A nanobody against a coil containing protein from unclassified Caudoviricetes

The starting design was a 119-residue nanobody (VHH) that sat across a helix and a neighbouring strand of its target, a coil containing protein from unclassified Caudoviricetes. All structures and binding outcomes here came from computation, not measurement.

Target sequence: MDSQTLELAEAIQEWHKNKVDQLELVNEHSEAGIKLGDVEIEAGTDLHKGFKLGVFIALEQFKELPFSLERNESETQPTTK

Starting nanobody: EVQLQESGGGLVQAGGSLRLSCAASGRIHFYRGVGWFRQAPGKEREFVAEIAKPFGIEYYADSVKGRFTISRDNAKNTVYLQMNSLKPEDTAVYYCAADVRRKSGPYYWGQGTQVTVSS

This is the structural model for those sequences.
Amino acid sequence: MDSQTLELAEAIQEWHKNKVDQLELVNEHSEAGIKLGDVEIEAGTDLHKGFKLGVFIALEQFKELPFSLERNESETQPTTK
Amino acid sequence: EVQLQESGGGLVQAGGSLRLSCAASGRIHFYRGVGWFRQAPGKEREFVAEIAKPFGIEYYADSVKGRFTISRDNAKNTVYLQMNSLKPEDTAVYYCAADVRRKSGPYYWGQGTQVTVSS
């Protein structure tokens, strides 16, 4: 992999890690009330549980990138799909 | 590194209001949010509120919900805590904290600002 492609892949990894970390904060505040714009979601309510579950489900779909720079795969380049 | 500077603390009568400011500088693009914690003498530091980067989601401890409002001015990299309907129980040193999710990394803390609520 040339150096420009490696730099781009590393930037995507860092960007993705930051996005995942930001969304995981929702689950780390599991007992805090949430306000988003005009929407208030009180802790301990079904709406609050549903919001956290929705964030969890979304994270499970997107928490891993479709490539890794740390993987030792024979004759493998980062996959573009 | 992130540097945080709190301001706006002081003495206020019960029922009054105060607005705390937290100006952030340095490498601020890696944190998930900025929050406020407080510590009264002889007590553990407790969470008050946090405003997160994605969508500006606000989190509040039950003890301050409805009375305190956290907000962010992205242009100034400053987070505010508007404290209304203050009670003597709100008396504490208030700390601004940058929330950096790392496996072994700490919050970045400000020096703290004293809030004293008299009856």

Residues are numbered sequentially along each chain, not by an antibody scheme. On the helix, the nanobody's Arg32 lay against target Asp21, Gln22 and Leu25, and both Arg32 and Arg101 formed salt bridges with target Glu28. Along the strand, the backbones of nanobody Glu58 and Tyr60 hydrogen-bonded to those of target Lys35 and Gly33. The nanobody's Tyr59 touched both helix and strand. Each round tested one swap on the parent, meaning the best design so far.

Round 1 put valine in place of Ile57 in CDR2, and predicted binding was reduced. The isoleucine had rested against target Leu36, whereas the variant could not be placed with confidence. Valine is similarly branched but one carbon smaller, so it may have fallen short of that hydrophobic contact. The starting design remained the parent.

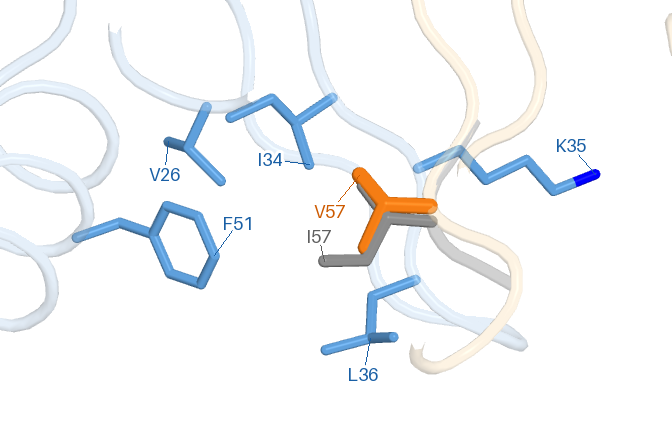
Valine (orange) in place of Ile57 (gray), with target residues including Ile34, Lys35 and Leu36 in blue. Only one of the repeated predictions is pictured each time, with dashes for its possible hydrogen bonds; a bond that most other predictions lack is treated as absent in the text.

In round 2, glutamine in place of Arg101 in CDR3 left predicted binding essentially unchanged. The salt bridge to target Glu28 gave way to a glancing contact, and nanobody Phe30 lost its contact with target Glu14. Neither interaction seemed essential, in the first case perhaps because nanobody Arg32 also paired with Glu28. The swap was not kept.

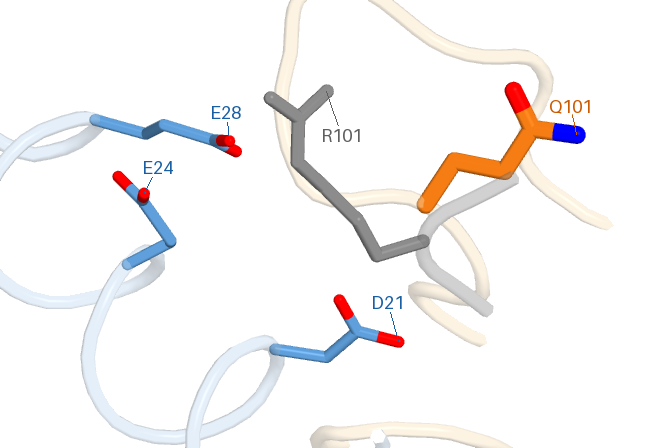
Glutamine in place of Arg101, with target Asp21, Glu24 and Glu28.

Asparagine in place of Arg32 in CDR1, in round 3, was computed to be unfavorable. The arginine had stretched along the target helix, hydrogen-bonding to the backbone of Asp21 and pairing with Glu28. No reliable binding arrangement emerged with asparagine, which probably lacked the reach and charge to do the same. The arginine stayed.

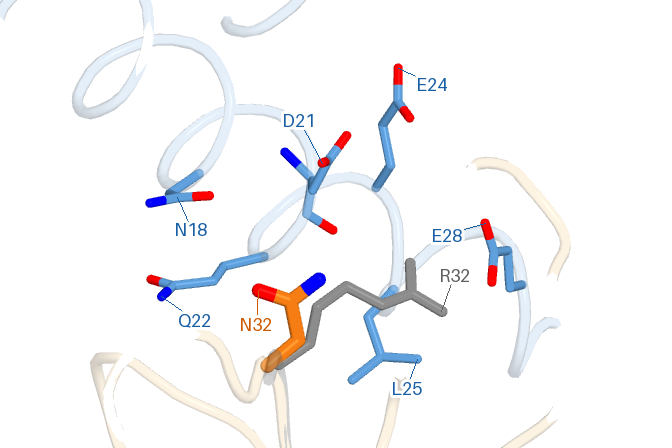
Asparagine in place of Arg32, overlaid on the parent's pose, with target Asp21, Gln22, Leu25 and Glu28.

Round 4 tried serine in place of Arg32, which was predicted to be harmful and was dropped. The model left this variant's position uncertain. Serine can form hydrogen bonds, but so small a side chain would hardly cover target Asp21, Gln22 and Leu25 as arginine had.

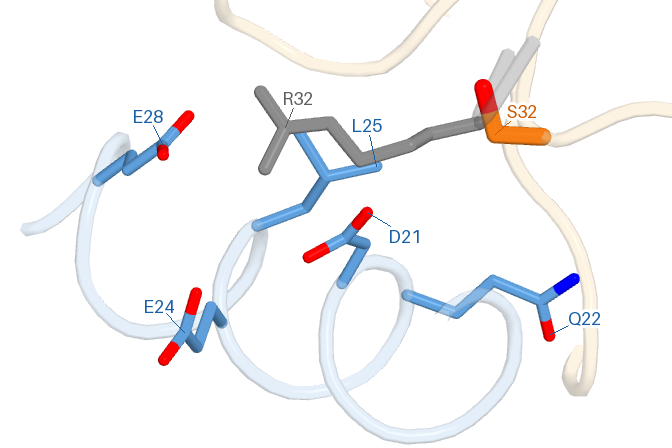
Serine in place of Arg32, with target Asp21, Gln22, Leu25 and Glu28.

With valine in place of Ala52 in CDR2, round 5 reduced predicted binding. Alanine had only grazed target Leu25, and the variant gave no trustworthy pose. A larger hydrophobic group might seem to suit a neighbouring leucine, but there may have been no room for a branched one. The parent kept its alanine.

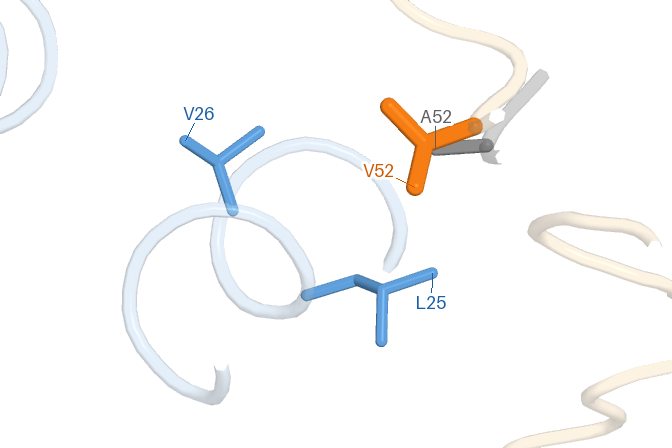
Valine in place of Ala52, with target Leu25 and Val26.

Round 6 placed asparagine at the position of Glu58 in CDR2, a swap computed to be unfavorable and not retained. Glutamate had shared a backbone hydrogen bond with target Lys35 and lain against that residue; the variant's contacts were uncertain. Asparagine has the same backbone groups, so the loss presumably arose from the side chain, through its length, charge or conformational preference.

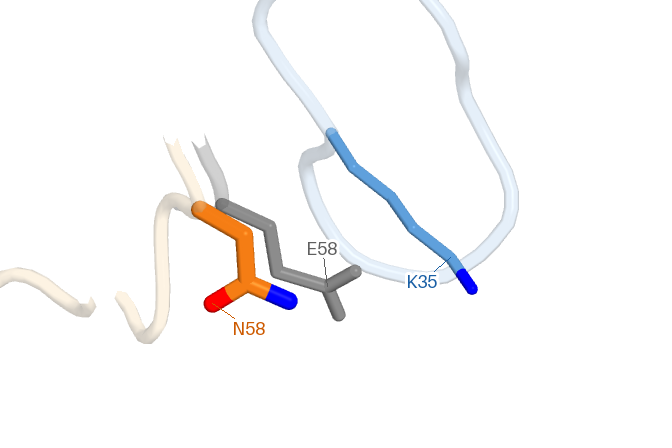
Asparagine in place of Glu58, with target Lys35.

Threonine in place of Tyr59 in CDR2 was predicted to be harmful in round 7. The tyrosine had nestled among target Leu25, Val26, His29, Ala32 and Ile34, and without it the nanobody found no convincing placement. Threonine was probably too small to fill this largely hydrophobic patch between helix and strand. Tyrosine was retained.

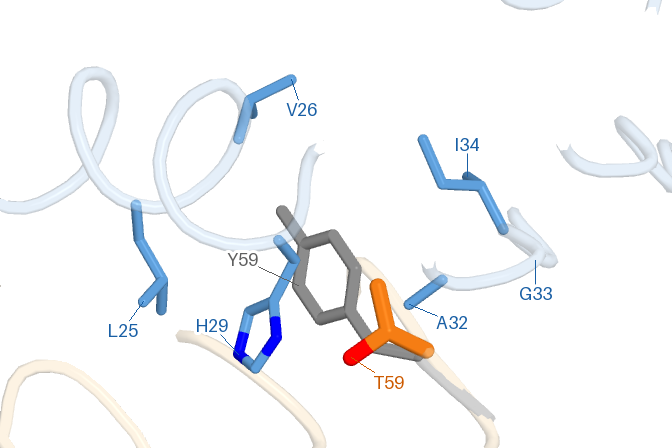
Threonine in place of Tyr59, overlaid on the parent's pose, with target Leu25, Val26, His29, Ala32 and Ile34.

In round 8, arginine went in place of Glu50 in CDR2, and predicted binding was reduced. Glutamate had hydrogen-bonded to target His29 and leaned on Leu25. The new complex was too uncertain to interpret, but a longer, positive side chain could have broken that bond and crowded the site. The swap was discarded.

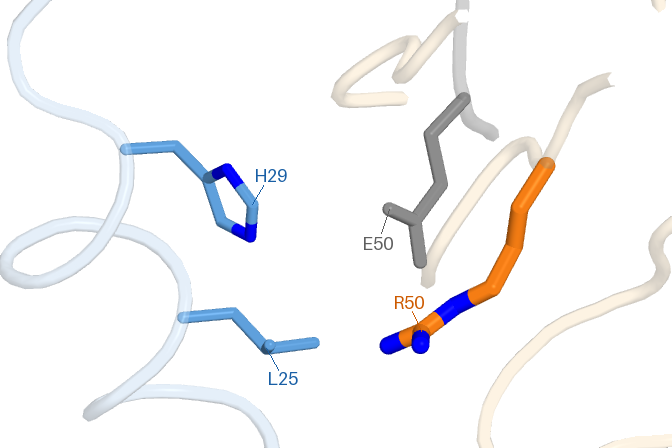
Arginine in place of Glu50, with target Leu25 and His29.

Round 9, with aspartate in place of Arg32, was computed to be unfavorable and left the parent as it was. No dependable pose resulted. Besides being too short for arginine's contacts, aspartate would have brought a negative charge toward target Asp21 and Glu28, where the parent had made a salt bridge.

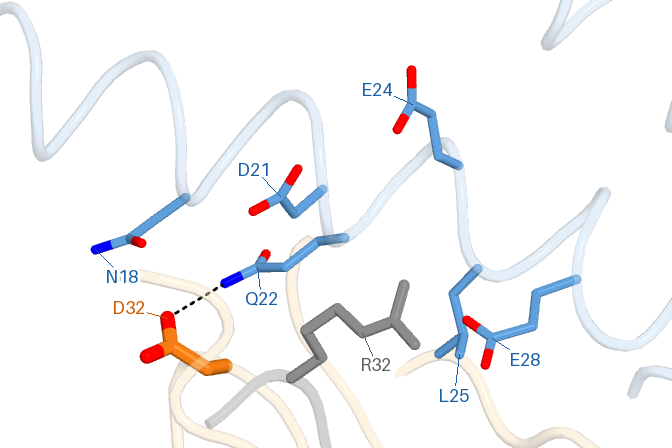
Aspartate in place of Arg32, with target Asp21, Glu24, Leu25 and Glu28.

Glycine in place of Arg32 reduced predicted binding in round 10 and was set aside. The variant's placement was unresolved. Glycine offered no side chain to lie on target Leu25 or pair with Glu28, and it may also have loosened CDR1.

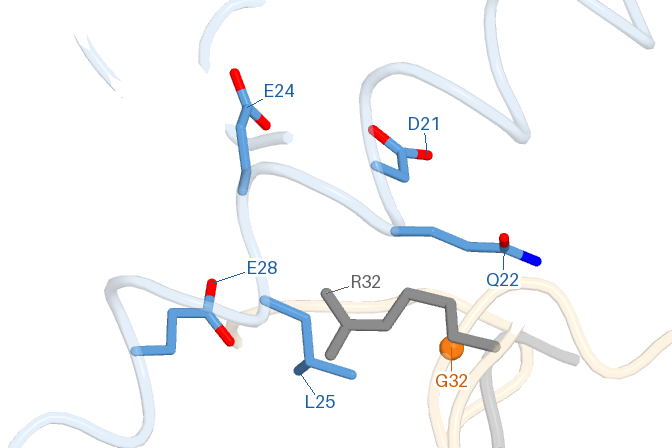
Glycine in place of Arg32, with target Asp21, Gln22, Leu25 and Glu28.

Round 11 introduced tyrosine in place of Asp99 in CDR3, and this was predicted to be harmful. Aspartate had made only marginal contact with target Leu25, and the variant could not be positioned reliably, so the contacts did not explain the result. The bulky ring may have disturbed the loop. Aspartate stayed.

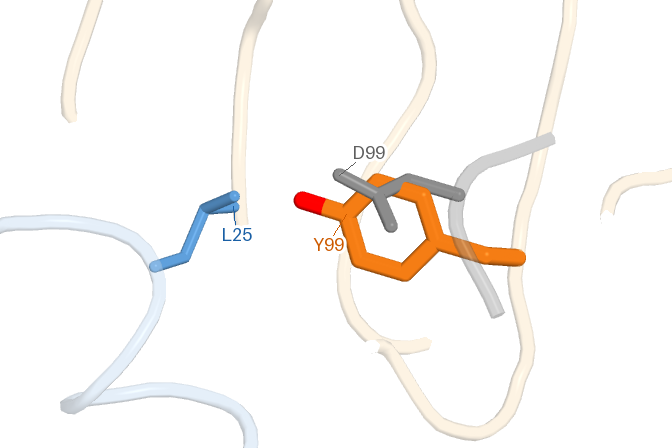
Tyrosine in place of Asp99, overlaid on the parent's pose, with target Leu25.

Histidine in place of Arg32, in round 12, was computed to be unfavorable and was not adopted. It too left the binding arrangement in doubt. Like asparagine, serine, aspartate and glycine, histidine is shorter than arginine and lacks its dependable positive charge. Together these results suggested that spanning target Asp21 to Glu28 took length, charge or both.

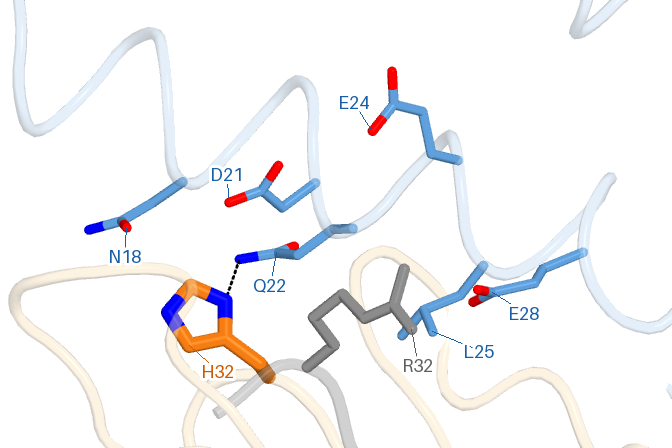
Histidine in place of Arg32, with target Asp21, Gln22, Leu25 and Glu28.

When round 13 put aspartate in place of Glu58, predicted binding was reduced. The parent's pairing with target Lys35 gave way to an uncertain pose even though the negative charge was preserved. Aspartate and asparagine are both shorter than glutamate and generally less suited to strands, and either property could account for both results. The starting design was still the parent.

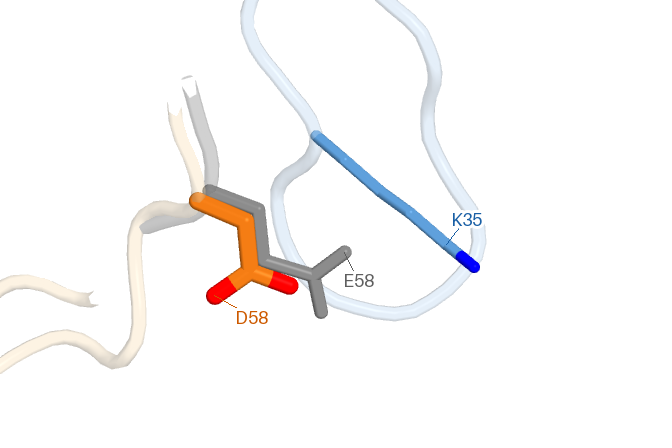
Aspartate in place of Glu58, with target Lys35.

Round 14 put proline in place of Gly56 in CDR2, and predicted binding was greatly improved. Glycine had merely brushed target Lys35, whereas proline settled against Leu36. Its ring supplied hydrophobic surface and may also have stiffened the loop in a shape that fitted the strand. The contact between nanobody Phe30 and target Glu14 disappeared, again suggesting it was dispensable. This variant became the parent.

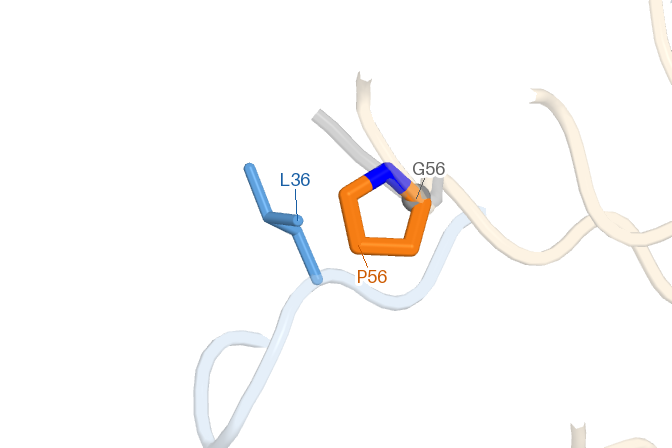
Proline in place of Gly56, with target Leu36.

Lysine in place of Tyr59, in round 15, was predicted to be very harmful and was rejected. No credible pose replaced the tyrosine's fit among target Leu25, Val26, His29, Ala32 and Ile34. Neither lysine nor the earlier threonine had a broad aromatic face, which this patch appeared to favor, and burying a charge there may have added a further cost.

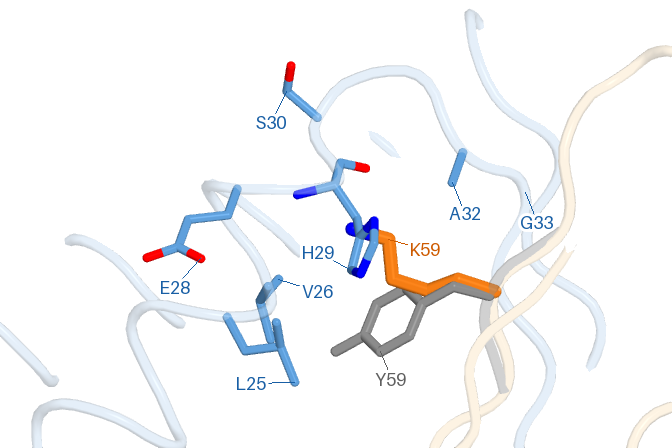
Lysine in place of Tyr59, overlaid on the parent's pose, with target Leu25, Val26, His29 and Ala32.

In round 16, isoleucine in place of Phe55 in CDR2 was computed to be favorable. Both side chains lay against target Leu36, so the contacts alone did not account for the gain. The smaller, branched isoleucine may simply have fitted the leucine better. It joined Pro56 in the new parent.

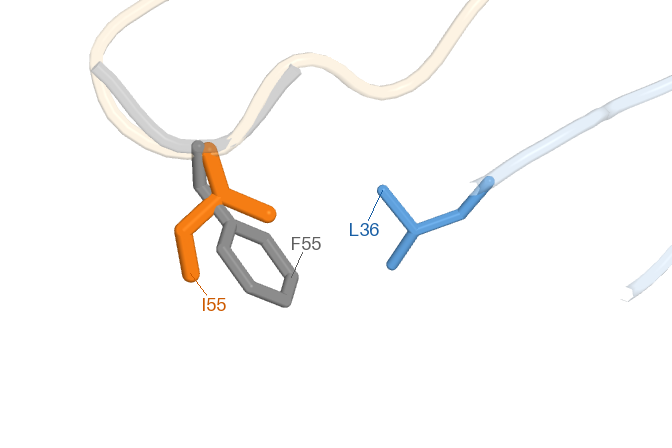
Isoleucine in place of Phe55, with target Leu36.

Round 17 tried glutamate in place of Pro54 in CDR2, which was predicted to be helpful. Proline had rested on target Gln22. Glutamate kept that contact and added a backbone hydrogen bond to Gln22 and a salt bridge with target Lys19. Elsewhere, nanobody Arg32 traded its packing on Gln22 and its hydrogen bond to the Asp21 backbone for a backbone hydrogen bond to Gln22, while nanobody Arg102 gained a salt bridge with target Asp21. The benefit could have come from the new charge pair at Lys19, this wider adjustment or both. The swap was carried forward.

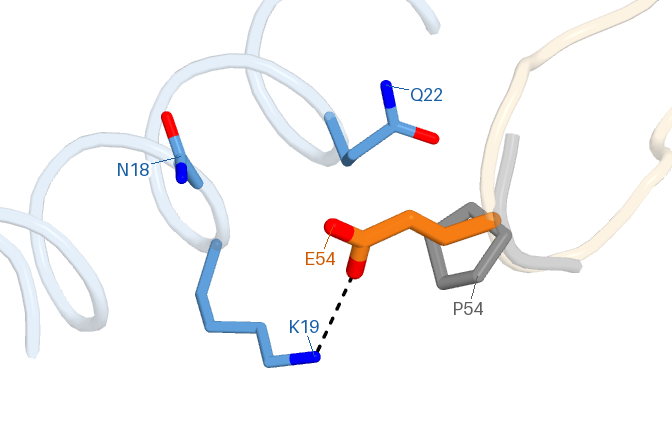
Glutamate in place of Pro54, with target Asn18, Lys19 and Gln22.

Serine in place of Lys103 in CDR3 was predicted to be harmless in round 18, with no clear gain. Lysine had only skimmed target Glu24 and Glu28, and serine retained a faint contact with Glu28. Despite its acidic neighbours, the lysine had formed no salt bridge with them and probably contributed little. The parent was left as it was.

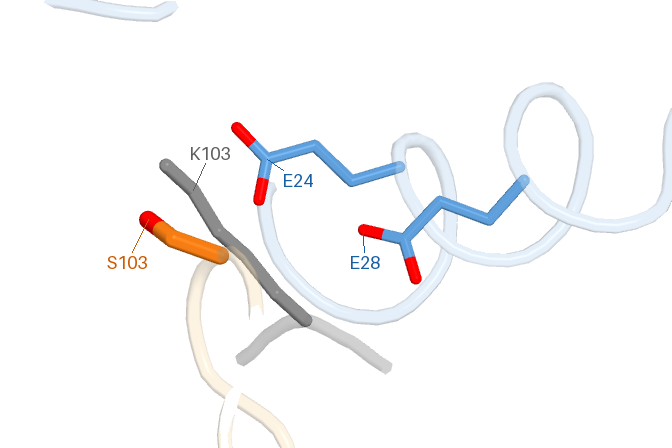
Serine in place of Lys103, with target Glu24 and Glu28.

The best design overall came from round 17 and carried Glu54, Ile55 and Pro56, all in CDR2. Its predicted binding was greatly improved over the start, although the modelled interface was only moderately confident.

Final nanobody: EVQLQESGGGLVQAGGSLRLSCAASGRIHFYRGVGWFRQAPGKEREFVAEIAKEIPIEYYADSVKGRFTISRDNAKNTVYLQMNSLKPEDTAVYYCAADVRRKSGPYYWGQGTQVTVSS

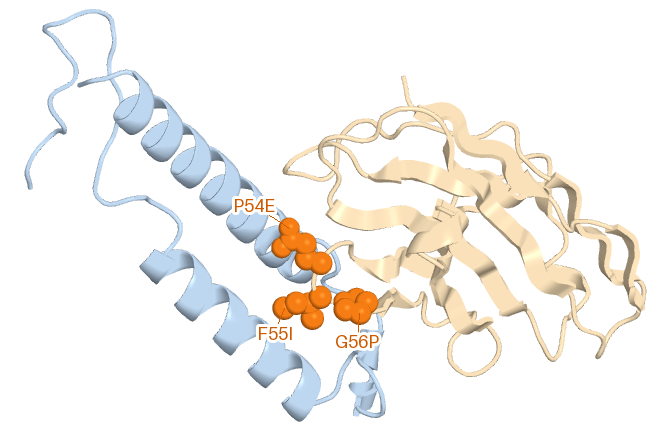
The whole final complex, with the target in pale blue, the nanobody in pale orange and the side chains that differ from the start as orange spheres.

Taken together, the predictions favored a binder that held the target's helix and strand at once. On the helix, they favored a long, positive arginine at nanobody position 32 to reach target Glu28, glutamate at 50 to hydrogen-bond with target His29, and glutamate at 54 to pair with target Lys19. Between helix and strand, they favored the aromatic tyrosine at 59. On the strand, they favored a hydrophobic run of isoleucine, proline and isoleucine at 55 to 57 around target Leu36, followed by glutamate at 58 alongside target Lys35. The framework contacts of Phe47, Tyr60 and Lys65, with target His29, Gly33 and Glu42 respectively, persisted but were never tested.

The predictions argued against shorter side chains at nanobody positions 32, 57 and 58, a small or charged residue at 59, arginine at 50, and added bulk at 52 or 99. Positions 101 and 103 each tolerated a neutral polar residue, so positive charge near the acidic helix did not appear valuable in itself. The predicted gains came from refining the CDR2 loop beside target Lys19, Gln22 and Leu36 while keeping the central residues in place.